Varying a minibinder against ribonuclease VapC15

The target is VapC15, a bacterial ribonuclease.

Target sequence: MSGILVDTCVWSVSLRGNSEAETFAAQQLARLVDDNQVKIIGAIRQELLSGYTDKSRYEALRQKLKHFPNEPVIDSDYEAAAEYSNFCRSKGIQGSHTDFLICAVAIRAEFKIYTTDKDYDHYAKHLPIMLFEKT

The site is a mostly helical surface bordered by loops, with both hydrophobic and charged side chains. A 73-residue minibinder meets it with its first two helices.

Starting binder: SVEAQVRARLYALMRSIEANPEGVTPRAIFIAFLFVQTLRGAEAQRGESSAELRAIRARVQEVSDAKARRDAQ

The predicted pose of the binder on its target:
Amino acid sequence: MSGILVDTCVWSVSLRGNSEAETFAAQQLARLVDDNQVKIIGAIRQELLSGYTDKSRYEALRQKLKHFPNEPVIDSDYEAAAEYSNFCRSKGIQGSHTDFLICAVAIRAEFKIYTTDKDYDHYAKHLPIMLFEKT
Amino acid sequence: SVEAQVRARLYALMRSIEANPEGVTPRAIFIAFLFVQTLRGAEAQRGESSAELRAIRARVQEVSDAKARRDAQ
Repeated sequence: MSGILVDTCVWSVSLRGNSEAETFAAQQLARLVDDNQVKIIGAIRQELLSGYTDKSRYEALRQKLKHFPNEPVIDSDYEAAAEYSNFCRSKGIQGSHTDFLICAVAIRAEFKIYTTDKDYDHYAKHLPIMLFEKT
Repeated sequence: SVEAQVRARLYALMRSIEANPEGVTPRAIFIAFLFVQTLRGAEAQRGESSAELRAIRARVQEVSDAKARRDAQ
């Protein structure tokens, strides 16, 4: 089974659980966790934690995320991310540094990317990423 | 409903955890917290707060803490 690199937006939606859609996202994430498919990188962990100024909420999230060790990010991932960013920009497509790092890691490790960010549909036109399809 | 499905899965998971709390996995603990948080969020949207979900949350925390202590030895 190939791994699924789960983007910040999916973690956030799943952890909120305040609507029917968010409850469905939590159920989907739980299934992927059960199947040992979930991957995270340090940049995603950083984004999730940086949303919490309250110390107790920060710590509670940090402890929950401890069950998911970071997937390795190597020097060539950062270099590839820069290359992908430059290439997409030359095609008129803007993205964050984190978006292209996610793409780089997923391409190298052959992970699917699980995201709700539609910008990834645009990246997929130019980069050999594979997007996870919800069931 | 999706909420009903999550509730059913949480109860099944809690039965599994209680059958062997010393053998609980990190994945089981994460999923239990995720489902409790989801169900409490749904209750809060309706202006509700059940003692049952609070008790389940407390029990999952107790099992998690016991595992952390065992793992630290």

Every structure and outcome here is computed, and nothing has been measured. Each trial makes replacements in the best binder so far, called the reference. Target residues are always labelled as such, and all others belong to the binder.

Problem: What does R9K/I31A do, with one replacement in each of the two helices?

Solution: The pair is predicted to be deleterious, so the reference stays. R9 forms a salt bridge with target D34, and I31 rests against target A30 and V33. The variant cannot be placed reliably. Alanine may cover too little surface, but the two effects cannot be separated.

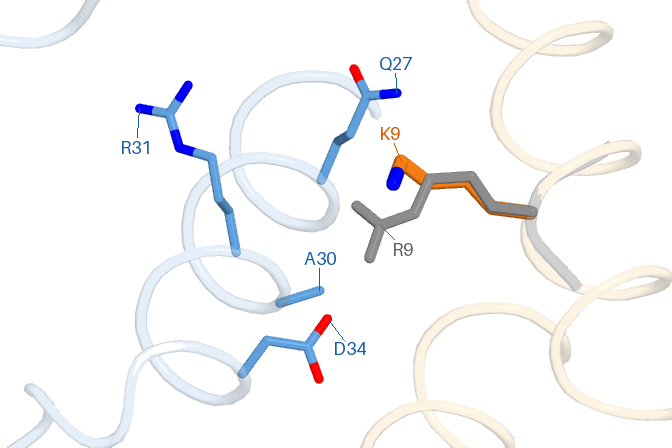
R9K laid onto the reference pose near target Q27, R31 and D34, with the old side chain gray, the new orange and target residues blue. Only one of the repeated predictions is pictured each time, with dashes for its possible hydrogen bonds; the text goes by what most predictions agree on, which may be fewer bonds.

Problem: How does L34T in helix 2 fare?

Solution: It is computed to be strongly unfavorable. L34 sits against target L15 and A26, and with threonine no dependable binding arrangement emerges. A shorter, more polar side chain probably serves this hydrophobic patch poorly.

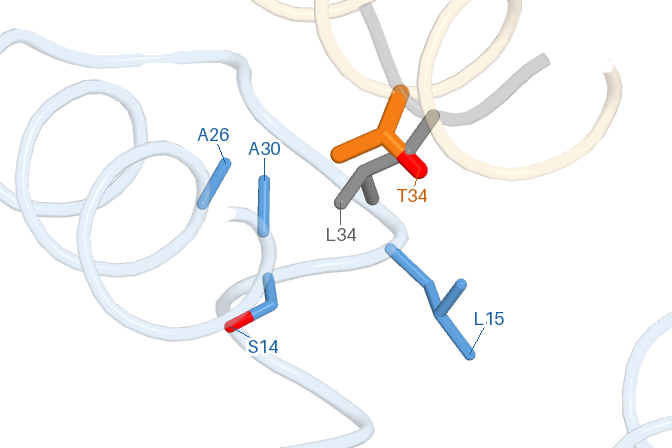
L34T beside target S14, L15, A26 and A30.

Problem: What about Q37F, one turn along?

Solution: The prediction is unfavorable. Q37 makes hydrogen bonds to target K64 and the backbone of target L15. The variant's placement is uncertain, but phenylalanine can make neither bond, which may account for the loss.

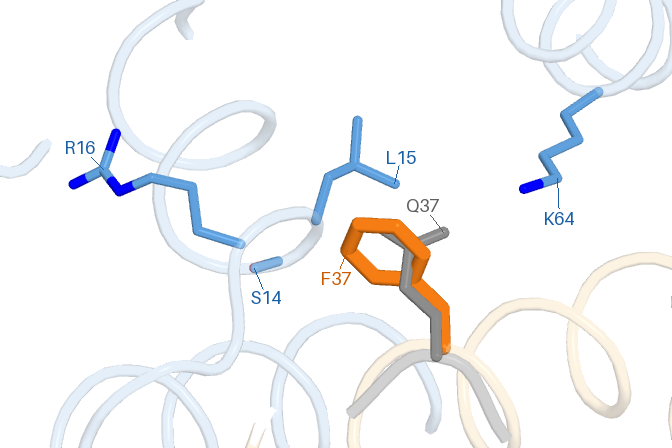
Q37F near target L15, R16 and K64.

Problem: What follows from A42R, late in helix 2?

Solution: This replacement is predicted to be strongly beneficial and enters the reference. Alanine only grazes target G17. Arginine lies along the target loop from G17 to S19, hydrogen-bonds to the backbone of target N18 and S19, and forms a salt bridge with target E20. Its reach and positive charge likely both help. I31 also gains contact with target D34.

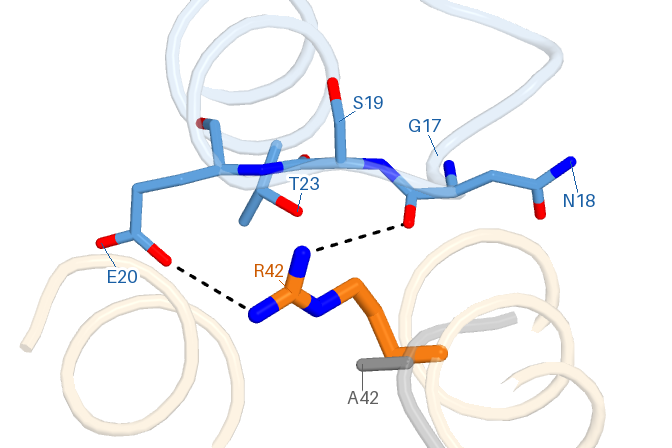
A42R with target G17, N18, S19 and E20.

Problem: How does R9K/L34W compare?

Solution: It is computed to be strongly unfavorable and is dropped. R9 now only skims the target, as does lysine. Tryptophan keeps leucine's contacts and adds target W11, S14 and L29, while R27 loses a hydrogen bond to target N36 and T38 shifts from target G17 toward target A26. The large ring may disturb the helix's seating, though this trial does not isolate it.

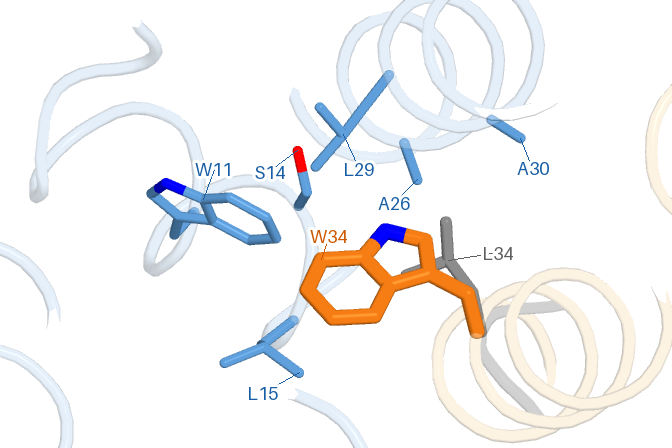
L34W among target W11, S14, L15, A26 and L29.

Problem: What is the effect of V6R in helix 1?

Solution: A strongly deleterious effect is predicted. Valine nestles against target T23 and Q27, whereas the arginine variant finds no convincing position. A long, charged side chain may not fit between these helices.

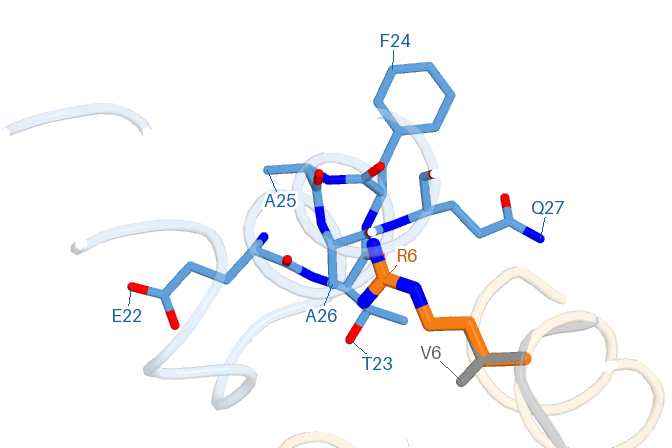
V6R laid onto the reference pose near target T23, F24 and Q27.

Problem: What happens with L34F?

Solution: The result is computed to be strongly unfavorable, with no trustworthy model of the complex. Phenylalanine is hydrophobic like leucine, so the patch at target L15 and A26 appears to select for size and shape too.

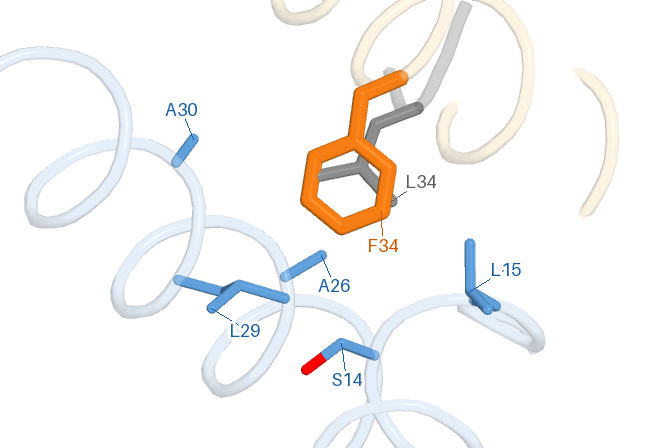
L34F beside target L15, A26, L29 and A30.

Problem: What does the charge reversal R9E do?

Solution: It is computed to be strongly favorable and is carried forward. Arginine only brushes target Q27, A30 and D34. Glutamate makes a hydrogen bond to target Q27 and a salt bridge with target R31. That pairing seems to outweigh the contacts lost by V2, R27 and F33.

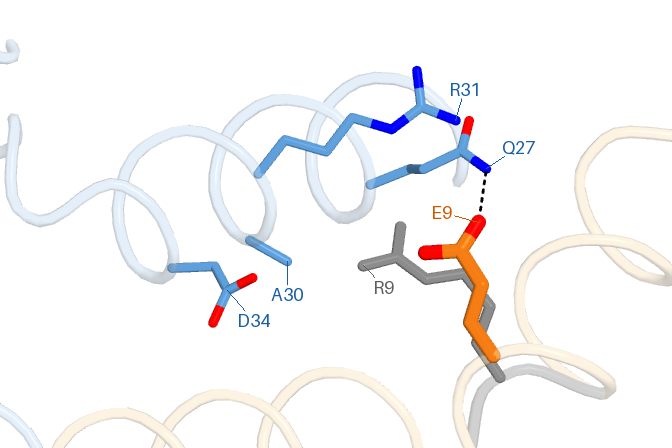
R9E with target Q27, R31 and D34.

Problem: How does T38V/Q45E in helix 2 perform?

Solution: The pair is predicted to be strongly deleterious. Valine preserves threonine's contacts with target G17, T23 and A26, while glutamate largely gives up glutamine's contact with target N18. Negative charge may be unwelcome near the loop leading to target E20, but this trial alone cannot assign blame.

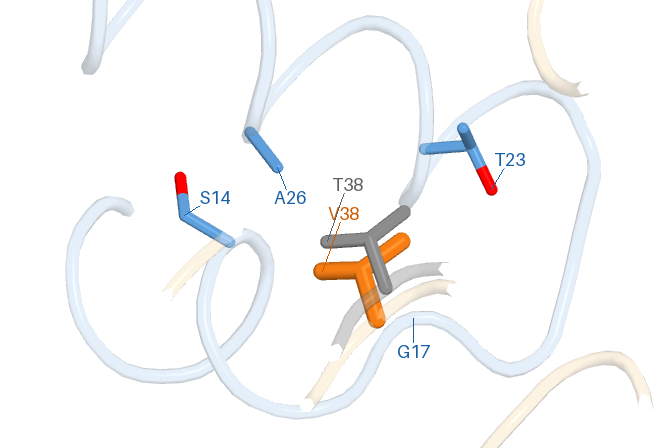
T38V near target G17, T23 and A26.

Problem: What comes of P26G/Q37D, also in helix 2?

Solution: Predicted to be beneficial, both replacements join the reference. Glycine gives up most of proline's contact with target H67. Aspartate trades glutamine's hydrogen bonds for a salt bridge with target K64. Meanwhile V2 and F33 regain contacts, and R42 swaps a hydrogen bond from target N18 to target T23. The new charge pair is a plausible contributor, although neither replacement is tested alone.

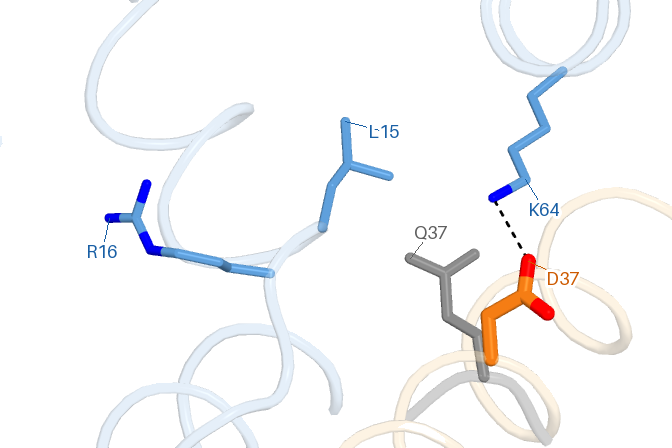
Q37D with target L15, R16 and K64.

Problem: What does the charge reversal D37R do?

Solution: It is computed to be unfavorable, so aspartate stays. Arginine hydrogen-bonds to target N18 and the backbone of target R16, but the salt bridge to target K64 disappears. Together with Q37F, this suggests that position 37 does best as a polar partner for that lysine.

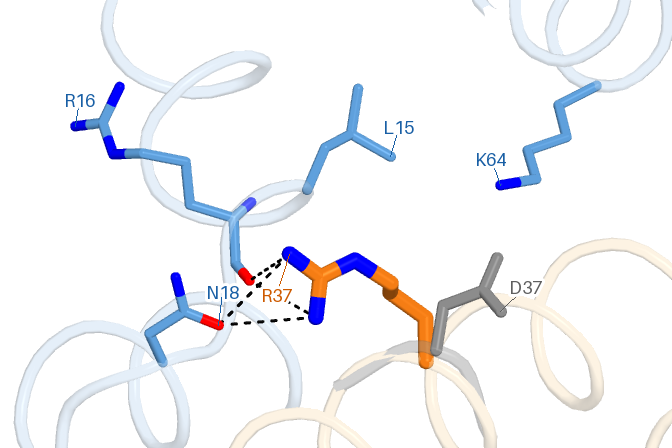
D37R with target R16, N18 and K64.

Problem: How does I31W fare?

Solution: The prediction is strongly unfavorable. Isoleucine touches target A30, V33 and D34. Tryptophan adds a hydrogen bond to the backbone of target A30 but loses target V33. New contacts appear around target Q63 and H67, hinting that the bulky ring shifts the binder.

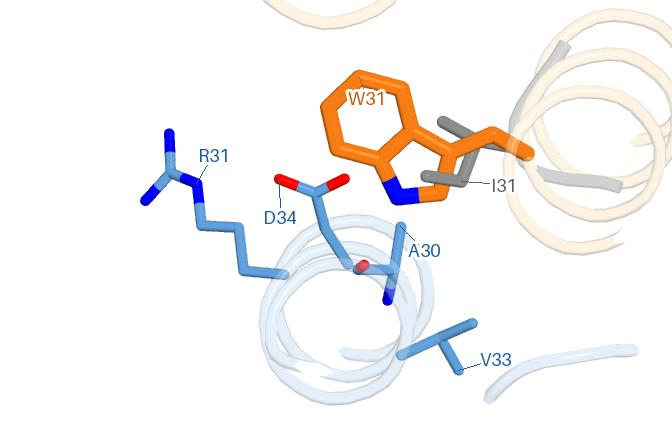
I31W beside target A30, V33 and D34.

Problem: And F35W, in the middle of helix 2?

Solution: It is predicted to be deleterious. Phenylalanine leans on target A30, and tryptophan extends this to target A26 and Q27. However, E9 loses its hydrogen bond to target Q27 and R42 its salt bridge with target E20, which may cost more than the added packing returns.

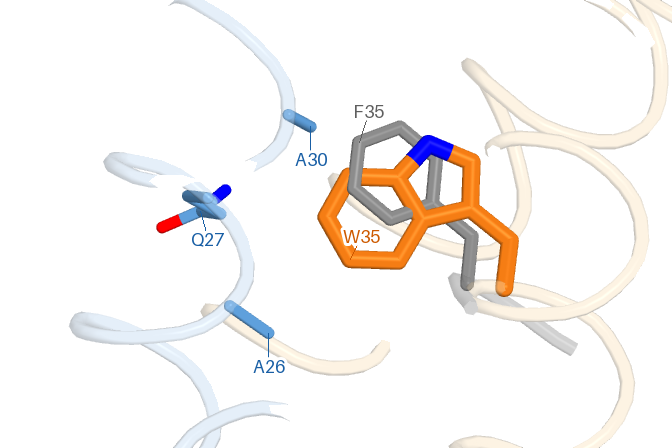
F35W against target A26, Q27 and A30.

Problem: What does F33L change?

Solution: The replacement is predicted to be neutral, and the reference stands. Both side chains lie against target K64, so an aromatic ring seems unnecessary here.

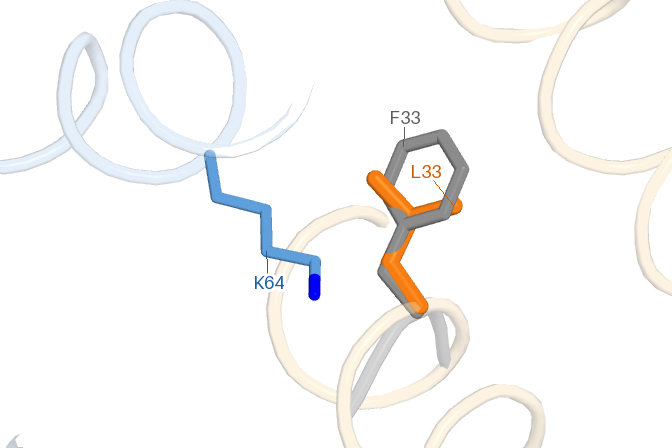
F33L next to target K64.

Problem: What happens with R27L/F30T, early in helix 2?

Solution: This pair is computed to be strongly unfavorable. R27 contacts target V33, while F30 sits among target W11, L29, V33, K64 and F68. The variant has no reliable placement. Removing the ring from that largely hydrophobic pocket is a likely cause, though R27L may contribute.

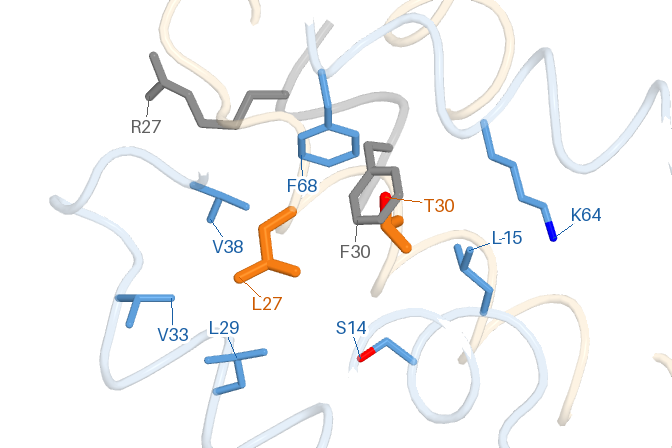
R27L/F30T near target L29, V33, K64 and F68.

Problem: How does R27K/F33L compare?

Solution: The predicted effect is neutral, and neither replacement is kept. Lysine retains the contact with target V33 and adds packing and a backbone hydrogen bond at target D34, with no evident benefit. Leucine again meets target K64.

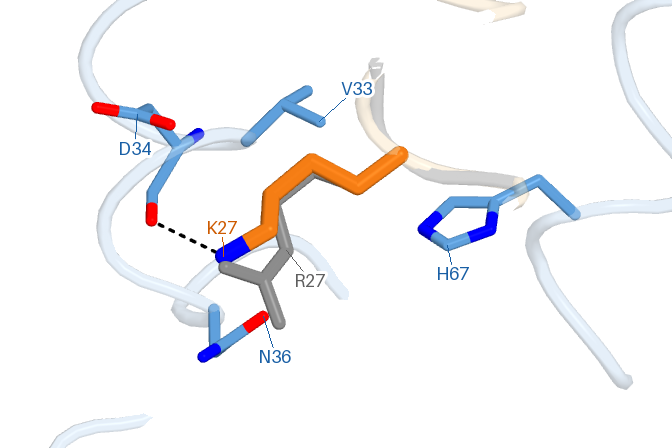
R27K near target V33, D34 and N36.

Problem: What does T38V do alone?

Solution: It is predicted to be neutral, so threonine remains. Valine keeps the contact with target T23 and adds target G17, suggesting that the hydroxyl is dispensable. This points to Q45E as the trouble in T38V/Q45E, although the reference has since changed.

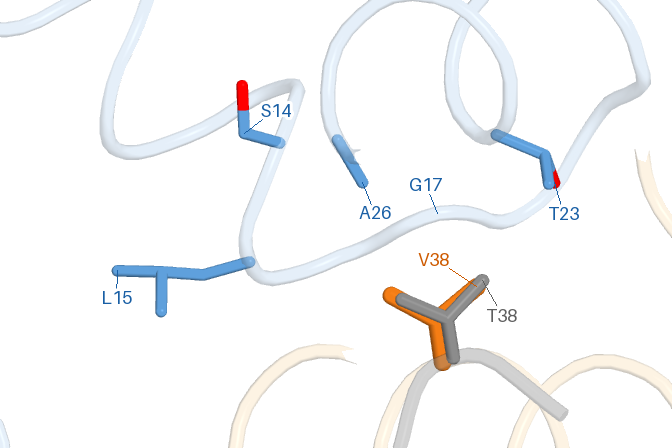
T38V beside target G17, T23 and A26.

Problem: What is the effect of G41A in helix 2?

Solution: It is computed to be neutral and is not adopted. Glycine scarcely reaches target G17 and N18. Alanine's methyl group settles against target G17, but R42 loses contacts with target N18 and T23, perhaps cancelling any gain.

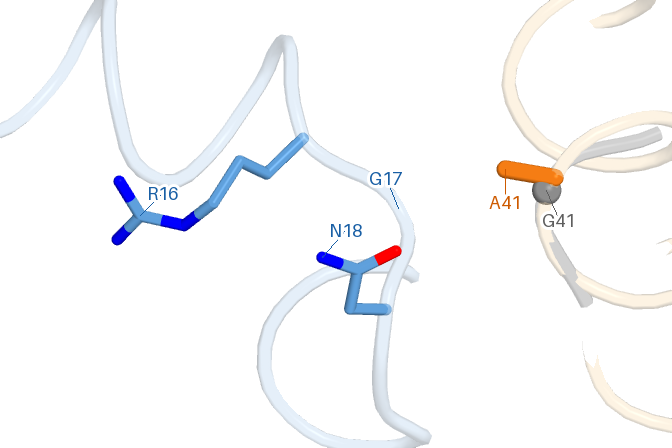
G41A near target R16, G17 and N18.

The best design carries R9E/P26G/Q37D/A42R. It is predicted to be far more favorable than the start, and its interface is modelled with confidence.

Final binder: SVEAQVRAELYALMRSIEANPEGVTGRAIFIAFLFVDTLRGREAQRGESSAELRAIRARVQEVSDAKARRDAQ

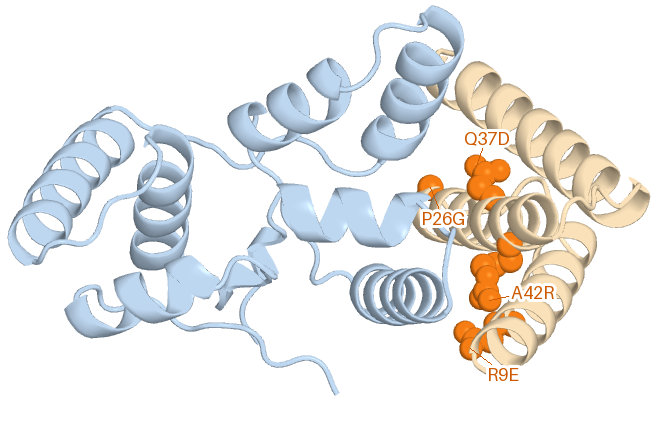
The final complex, with the target pale blue, the binder pale orange and side chains that differ from the start as orange spheres.

The predictions favor a closely fitted hydrophobic face on helix 2. F30 fills the pocket near target W11 and F68, I31 covers target A30 and V33, L34 meets target L15 and A26, and F35 rests on target A30. Around that face they favor complementary charges: arginine at 42 for target E20 and its loop, aspartate at 37 for target K64, and glutamate at 9 near target Q27 and R31, though only its bond to target Q27 persists in the final model. Conservative replacements are tolerated at 27, 33, 38 and 41.

The predictions disfavor tryptophan at 31 or 35, threonine or aromatic rings at 34, arginine at 6, arginine or phenylalanine at 37, and probably glutamate at 45. On this surface, matching size and charge is expected to matter more than adding contacts.